The surface in question belongs to a START-like domain-containing protein from Bacteroidota. It combines a helical stretch bearing both greasy and charged side chains with neighboring strands and a loop rich in aromatic residues.

Target sequence: MSKKQLYTLEYPVRCSPTILYDFLATSSGLQEWFADKVDDEDGTFSFSWNGSEDTAEVLDQEEEKFIRFHWSHAPKDEYFEFAIEKSEVTNQTILVIKDFAEKKEIKDQSMLWDHQVKDLFHRLGN

Starting minibinder, 65 residues: MDPEVAEIMEELREAEVVELLRIVKPSSGSFRRYELFYFRTRSGSEYTVPVKSKYLDEFLRALSQ

Every structure and binding outcome here is computed, and none has been measured. Each variant is compared with the parent sequence, the best design up to that point, and mutations always refer to the binder. The starting design has no reliably predicted pose on the target.

## Variant 1: L36K/Y38F

Versus the parent sequence, the L36K/Y38F variant is probably the weaker binder. Both mutations lie in the binder's second strand, one adding a charge and the other removing a hydroxyl. Neither design settles into a dependable pose, so contacts cannot explain the difference. The parent stays.

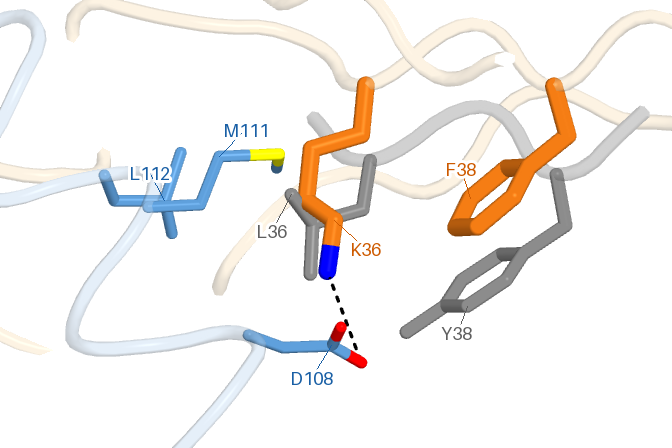
L36K/Y38F near target Asp108, Met111 and Leu112, with old side chains gray, new ones orange and target residues blue. Throughout, dashed lines are the polar contacts of just the one model drawn; some don't hold up in repeat predictions, and the text doesn't count them.

## Variant 2: L36N/Y38F

Bearing L36N/Y38F, the binder is predicted to bind with about the same strength. A pose does emerge, with binder Asn36 against target Leu112 and binder Phe38 against target Asp108, Met111 and Leu112. Since Y38F is common to both variants so far, neutral asparagine seems better tolerated than lysine at position 36. Neither mutation is kept.

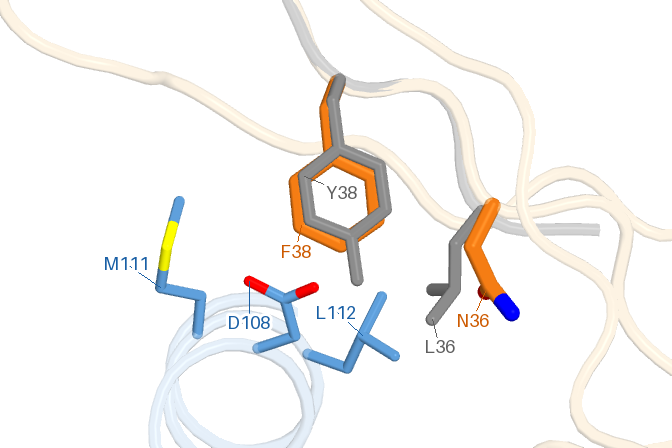
L36N/Y38F with target Asp108, Met111 and Leu112, the old binder laid onto the new pose.

## Variant 3: R33K

Following R33K, the binder is expected to bind far more strongly. Where the parent has no dependable pose, Lys33 in the binder's loop rests on target Trp49 and Ser52, forms a salt bridge with Asp54, and hydrogen-bonds to Ser52 and, through backbone, to Asn50. The charge is unchanged, so lysine's slimmer tip may simply fit better than arginine's broad guanidinium. This variant becomes the parent.

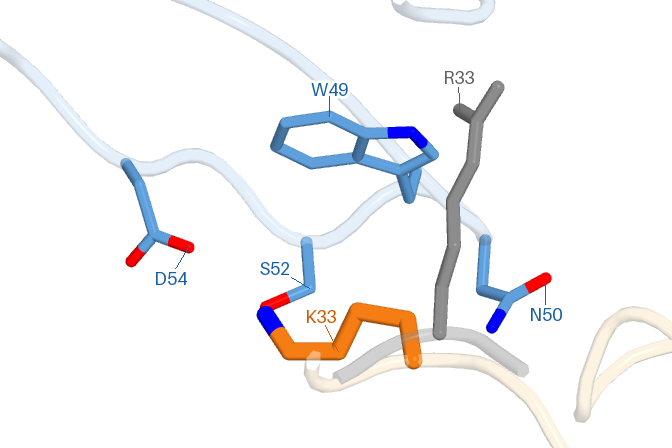
R33K with target Trp49, Asn50, Ser52 and Asp54, the old binder laid onto the new pose.

## Variant 4: R32K/P50L

When introduced into this binder, R32K/P50L severely impairs predicted binding. In the parent, loop residue Arg32 pairs with target Asp54 and both packs against and hydrogen-bonds to His73, while Pro50 in the binder's third strand touches target His115. The variant has no reliable pose. Either arginine's wider hydrogen-bonding reach or proline's rigid shape could be what is missed, and both are retained.

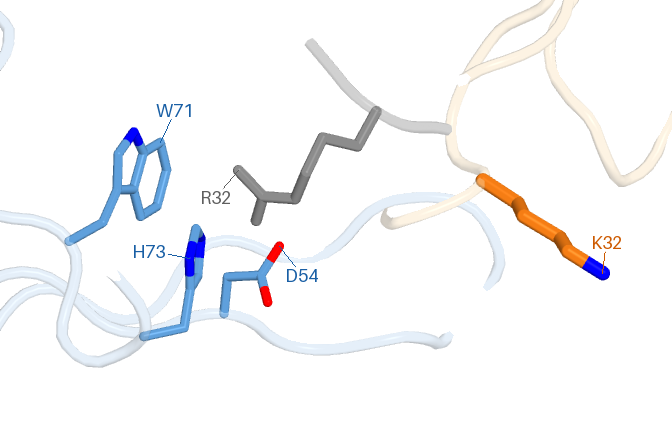
R32K with target Asp54, Trp71 and His73, the variant laid onto the earlier pose.

## Variant 5: D2N/K25E/G29P

With D2N/K25E/G29P, predicted affinity improves. Binder Gly29 only grazes the target around Asp99 to Ala101, Glu105 and Gln109, whereas Pro29 sits against Asp54 and Trp71 in a shifted pose. Position 2 makes no lasting contact either way, and Glu25 gives up Lys25's faint touch on target Glu105.

In the shift, binder Val24 and Pro26 leave target Asp108, and Pro26 also leaves Gln109. Binder Ser27 gains a hydrogen bond to target Gln109, and Ser30 gains packing on target Phe34 and a backbone hydrogen bond to Gln116. Proline plausibly stiffens the loop, though this variant cannot separate the mutations. All three carry forward.

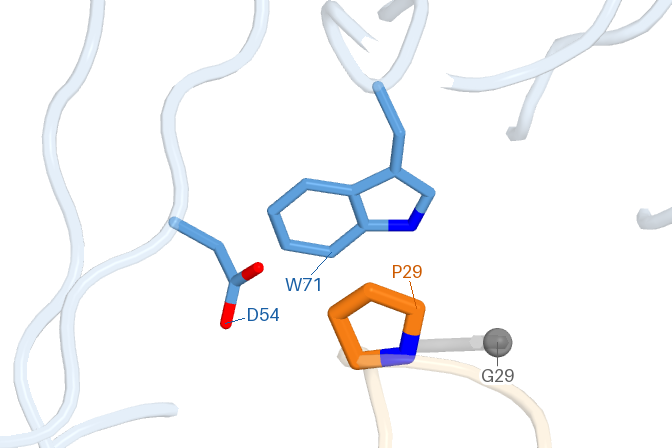
G29P with target Asp54 and Trp71, the old binder laid onto the new pose.

## Variant 6: P29G/K33R

Against the parent, P29G/K33R is probably a much weaker binder. In the parent's shifted pose, binder Lys33 hydrogen-bonds to target Gln116 and the backbone of Trp33, and forms a salt bridge with Asp119. Undoing both this lysine and the proline that meets target Trp71 leaves no trustworthy pose, which suggests that D2N and K25E cannot hold the interface by themselves. The parent stays.

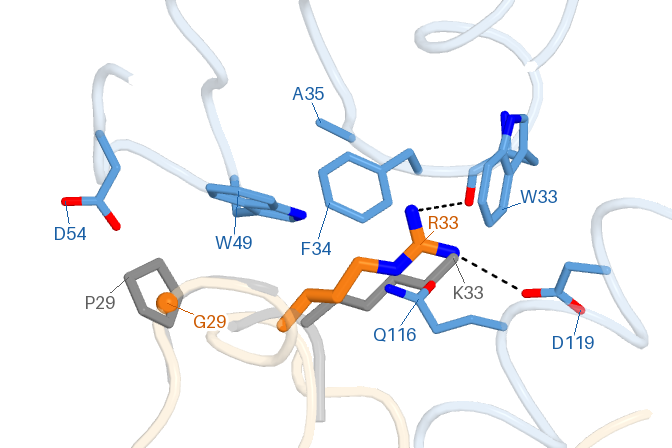
P29G/K33R with target Trp33, Phe34, Ala35, Trp49, Asp54, Gln116 and Asp119.

## Variant 7: Y34S

Bearing Y34S, the binder is predicted to bind far less strongly. Tyr34, in its second strand, lies across target Leu112, His115 and Gln116, while serine scarcely reaches the first two. Hydrogen bonds from binder Ser27, Ser30 and Lys33 to target Gln109, Trp71 and Gln116, respectively, also disappear. The ring appears both to cover the helix and to steady the adjoining loop, and Tyr34 remains.

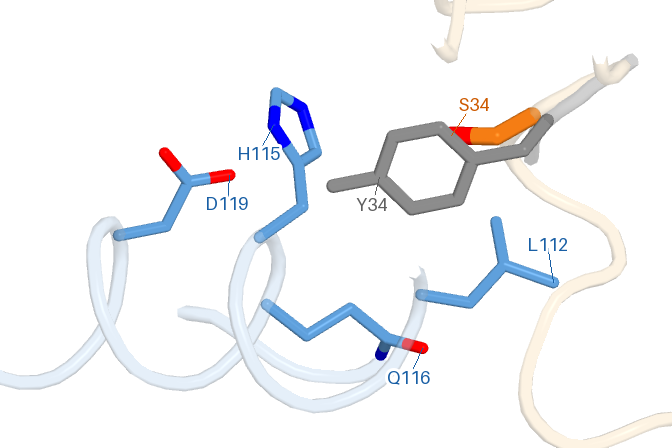
Y34S with target Leu112, His115, Gln116 and Asp119.

## Variant 8: F31P

Following F31P, modelled binding is much weaker. Binder Phe31 nestles among target Gln109, Leu112, Trp113 and Gln116, but proline reaches only Leu112 and Trp113. Binder Ser30 and Lys33 lose their hydrogen bonds to target Gln116, and Pro29 leaves Asp54. New contacts from binder residues 24, 25 and 27 to target Asp108 and Gln109 do not compensate. Proline probably underfills this site and may distort the loop, so Phe31 stays.

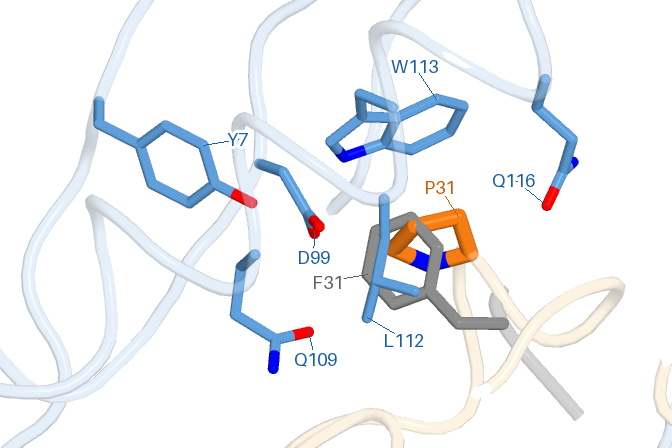
F31P with target Tyr7, Asp99, Gln109, Leu112, Trp113 and Gln116.

## Variant 9: S27H/K33Y

Introducing S27H/K33Y impairs predicted binding. Binder Ser27 hydrogen-bonds to target Glu105 and Gln109, and histidine keeps only Glu105. Binder Tyr33 lies against target Phe34, Ala35, Asp36 and Trp49 and hydrogen-bonds to Ala35 and Asp36, but forfeits lysine's links to Trp33, Gln116 and Asp119. The new packing seems a poor trade for these polar links, although either mutation could be responsible. Neither is kept.

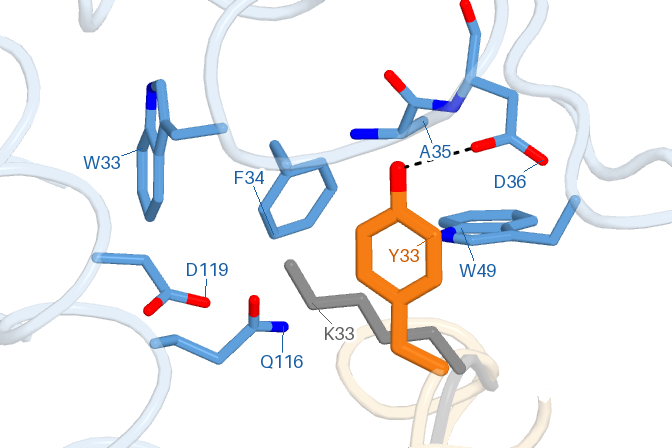
K33Y with target Trp33, Phe34, Ala35, Asp36, Trp49, Gln116 and Asp119.

## Variant 10: P29Q/F31V

With P29Q/F31V, predicted affinity falls steeply. The binder's loop loses both the proline that meets target Asp54 and Trp71 and the phenyl ring beside target Trp113, and no dependable pose remains. Glutamine is more flexible than proline and valine much shorter than phenylalanine, so both may contribute. The parent is unchanged.

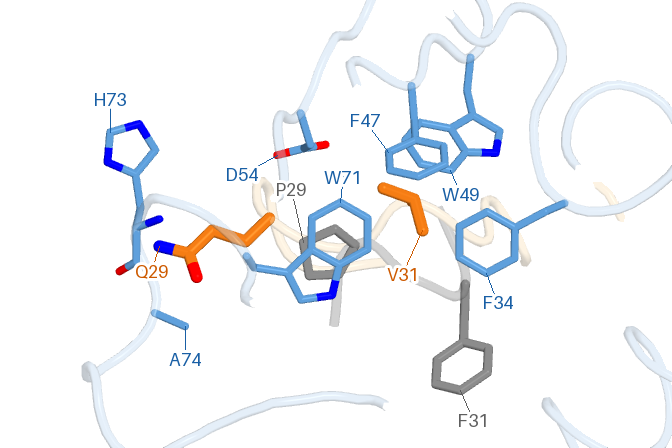
P29Q/F31V near target Phe34, Trp49, Asp54 and Trp71, the variant laid onto the earlier pose.

## Variant 11: Y34H

Versus the parent sequence, Y34H is probably the weaker binder. Binder His34 still touches target Leu112 and Gln116 but no longer His115. Binder Phe31 slips from target Gln116, and Ser27 and Ser30 lose hydrogen bonds to Gln109 and Trp71. The penalty is milder than with serine, consistent with a smaller, more polar ring doing part of tyrosine's job. The mutation is dropped.

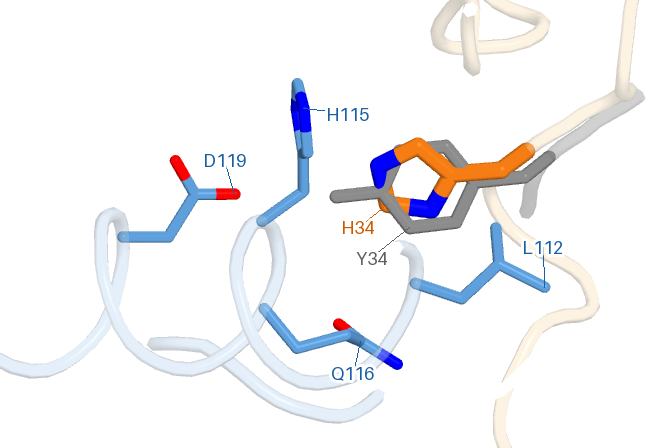
Y34H with target Leu112, His115, Gln116 and Asp119.

## Variant 12: Y34F/S53V

Bearing Y34F/S53V, the binder is expected to bind more strongly. Binder Phe34 covers target Leu112, His115 and Gln116 just as tyrosine does, so the hydroxyl looks dispensable. Position 53, in a binder loop, has no steady target contact as serine or valine. The contacts therefore do not explain the gain, and neither mutation can claim it alone. Both enter the parent.

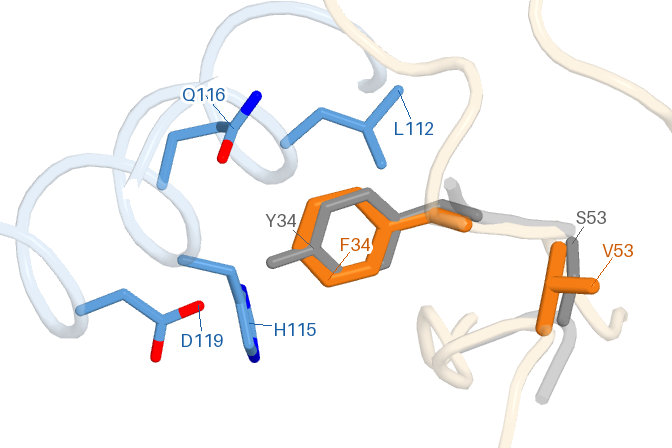
Y34F/S53V, with target Leu112, His115, Gln116 and Asp119 drawn.

## Variant 13: E7K/P50I

Following E7K/P50I, predicted binding is weaker. Glu7, in the binder's first helix, forms a salt bridge with target Lys118, which the charge reversal removes. Binder Ile50 keeps proline's contacts with target Leu112 and His115 but misses Met111. Binder Lys33 also trades target Gln116 and Asp119 for Trp49, and Tyr38 stops packing on Asp108. Lost charge pairing is a plausible cause, but so is the altered fit at position 50. The parent stays.

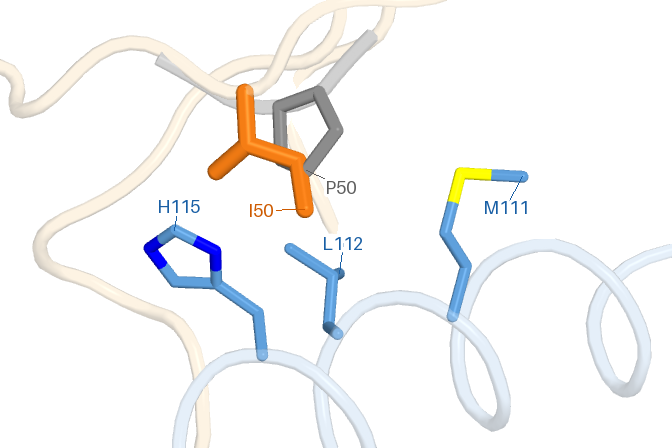
P50I with target Met111, Leu112 and His115.

## Variant 14: E7Y/F31L/L36H

When introduced together, E7Y/F31L/L36H sharply impairs modelled binding. Binder Tyr7 cannot replace the salt bridge to target Lys118, and Leu31 keeps target Gln109, Leu112 and Trp113 but falls short of Gln116. Binder His36 retains leucine's packing on target Asp108 and Leu112 and adds a hydrogen bond to the Asp108 backbone.

Elsewhere, binder Ser28 and Val53 pick up target Asp99 and Asn50, while Pro29, Lys33 and Pro50 lose hold of Asp54, Gln116 and Met111, respectively. The result fits a need for a large ring at position 31 without isolating it. None of these mutations is kept.

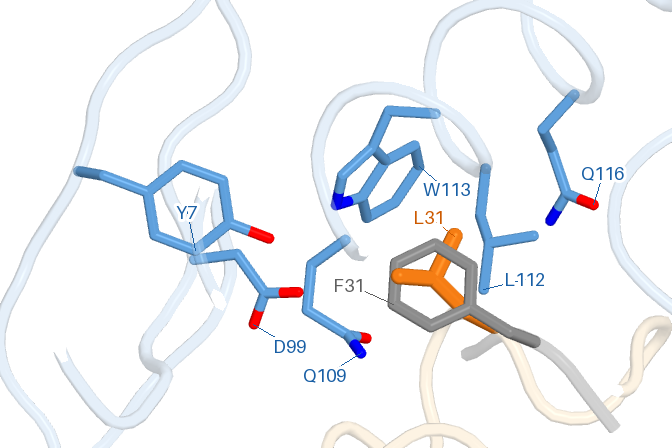
F31L with target Tyr7, Asp99, Gln109, Leu112, Trp113 and Gln116.

## Variant 15: P29G

With P29G alone, predicted affinity drops heavily. Glycine merely brushes target Trp49, Asp54 and Trp71, whereas proline packs against the latter two, and binder Leu36 and Tyr38 lose their packing on target Asp108. This single change shows that the modelled interface depends on Pro29, probably for both its ring surface and its restraint of the loop. Proline stays.

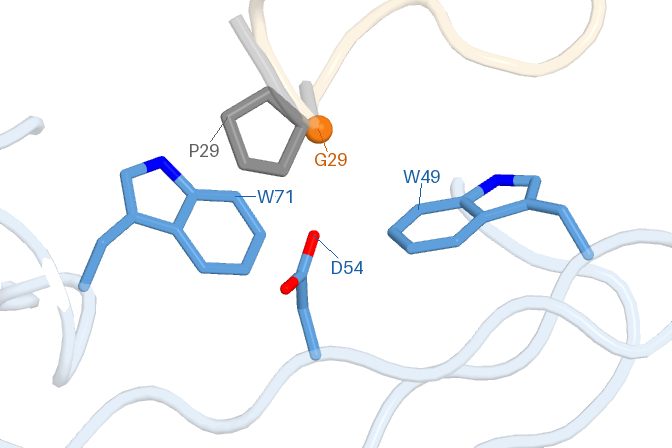
P29G with target Trp49, Asp54 and Trp71.

## Variant 16: S27M/S30G/P50D

Compared with the parent, S27M/S30G/P50D is probably a far weaker binder. Binder Met27 loses serine's hydrogen bonds to target Glu105 and Gln109. Gly30 keeps the backbone bond to target Gln116 but no longer packs on Phe34 and Trp113. Binder Asp50 gains a hydrogen bond to target His115, yet leaves Met111 and places a charge beside the hydrophobic Leu112. Any of these could be costly, and the parent stands.

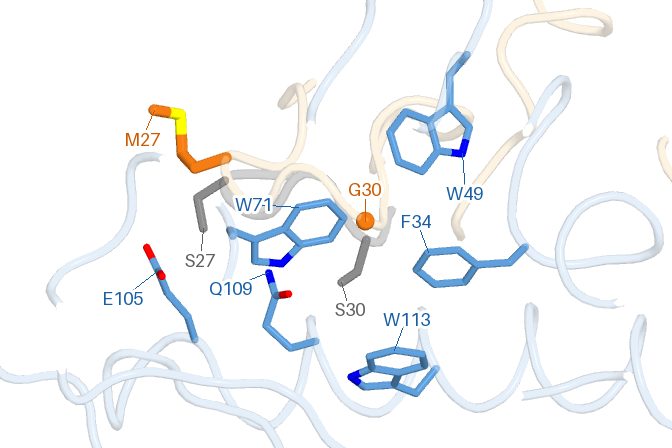
S27M/S30G with target Phe34, Trp49, Trp71, Glu105, Gln109 and Trp113.

## The resulting complex

The best design is variant 12, which carries D2N/K25E/G29P/R33K/Y34F/S53V. It has a confidently modelled interface and is predicted to bind far better than the starting design.

Final sequence: MNPEVAEIMEELREAEVVELLRIVEPSSPSFRKFELFYFRTRSGSEYTVPVKVKYLDEFLRALSQ

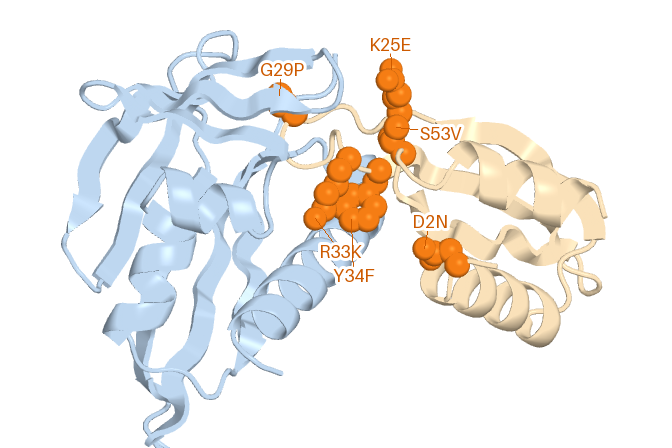
The whole final complex, with the target pale blue, the binder pale orange and side chains that differ from the start as orange spheres.

## What this target wants

The predictions favor an interface built on binder positions 29 to 34, with the clearest evidence where single mutations were tested. Position 29 favors proline against target Asp54 and Trp71, and position 31 favors phenylalanine between target Leu112, Trp113 and their flanking glutamines. Position 33 favors lysine, which in the final pose reaches target Trp33, Gln116 and Asp119. Position 34 favors a six-membered aromatic ring over target Leu112, His115 and Gln116.

Other preferences rest on combined mutations and are less certain. They include binder Ser27 beside target Glu105 and Gln109, Ser30 against Phe34 and Trp113, Arg32 paired with Asp54, Glu7 paired with Lys118, and Pro50 on Met111, Leu112 and His115. Binder Pro26, Leu36, Tyr38 and Thr48 extend the cover of the target helix, and Lys52 also pairs with target Asp119.

The predictions argue against loosening the loop with glycine at position 29, shrinking the rings at 31 and 34, or giving up the charge pairs. They also caution against trusting a new contact for its own sake, since several variants add hydrogen bonds and still lose predicted affinity as established contacts slip, often those to target Gln116.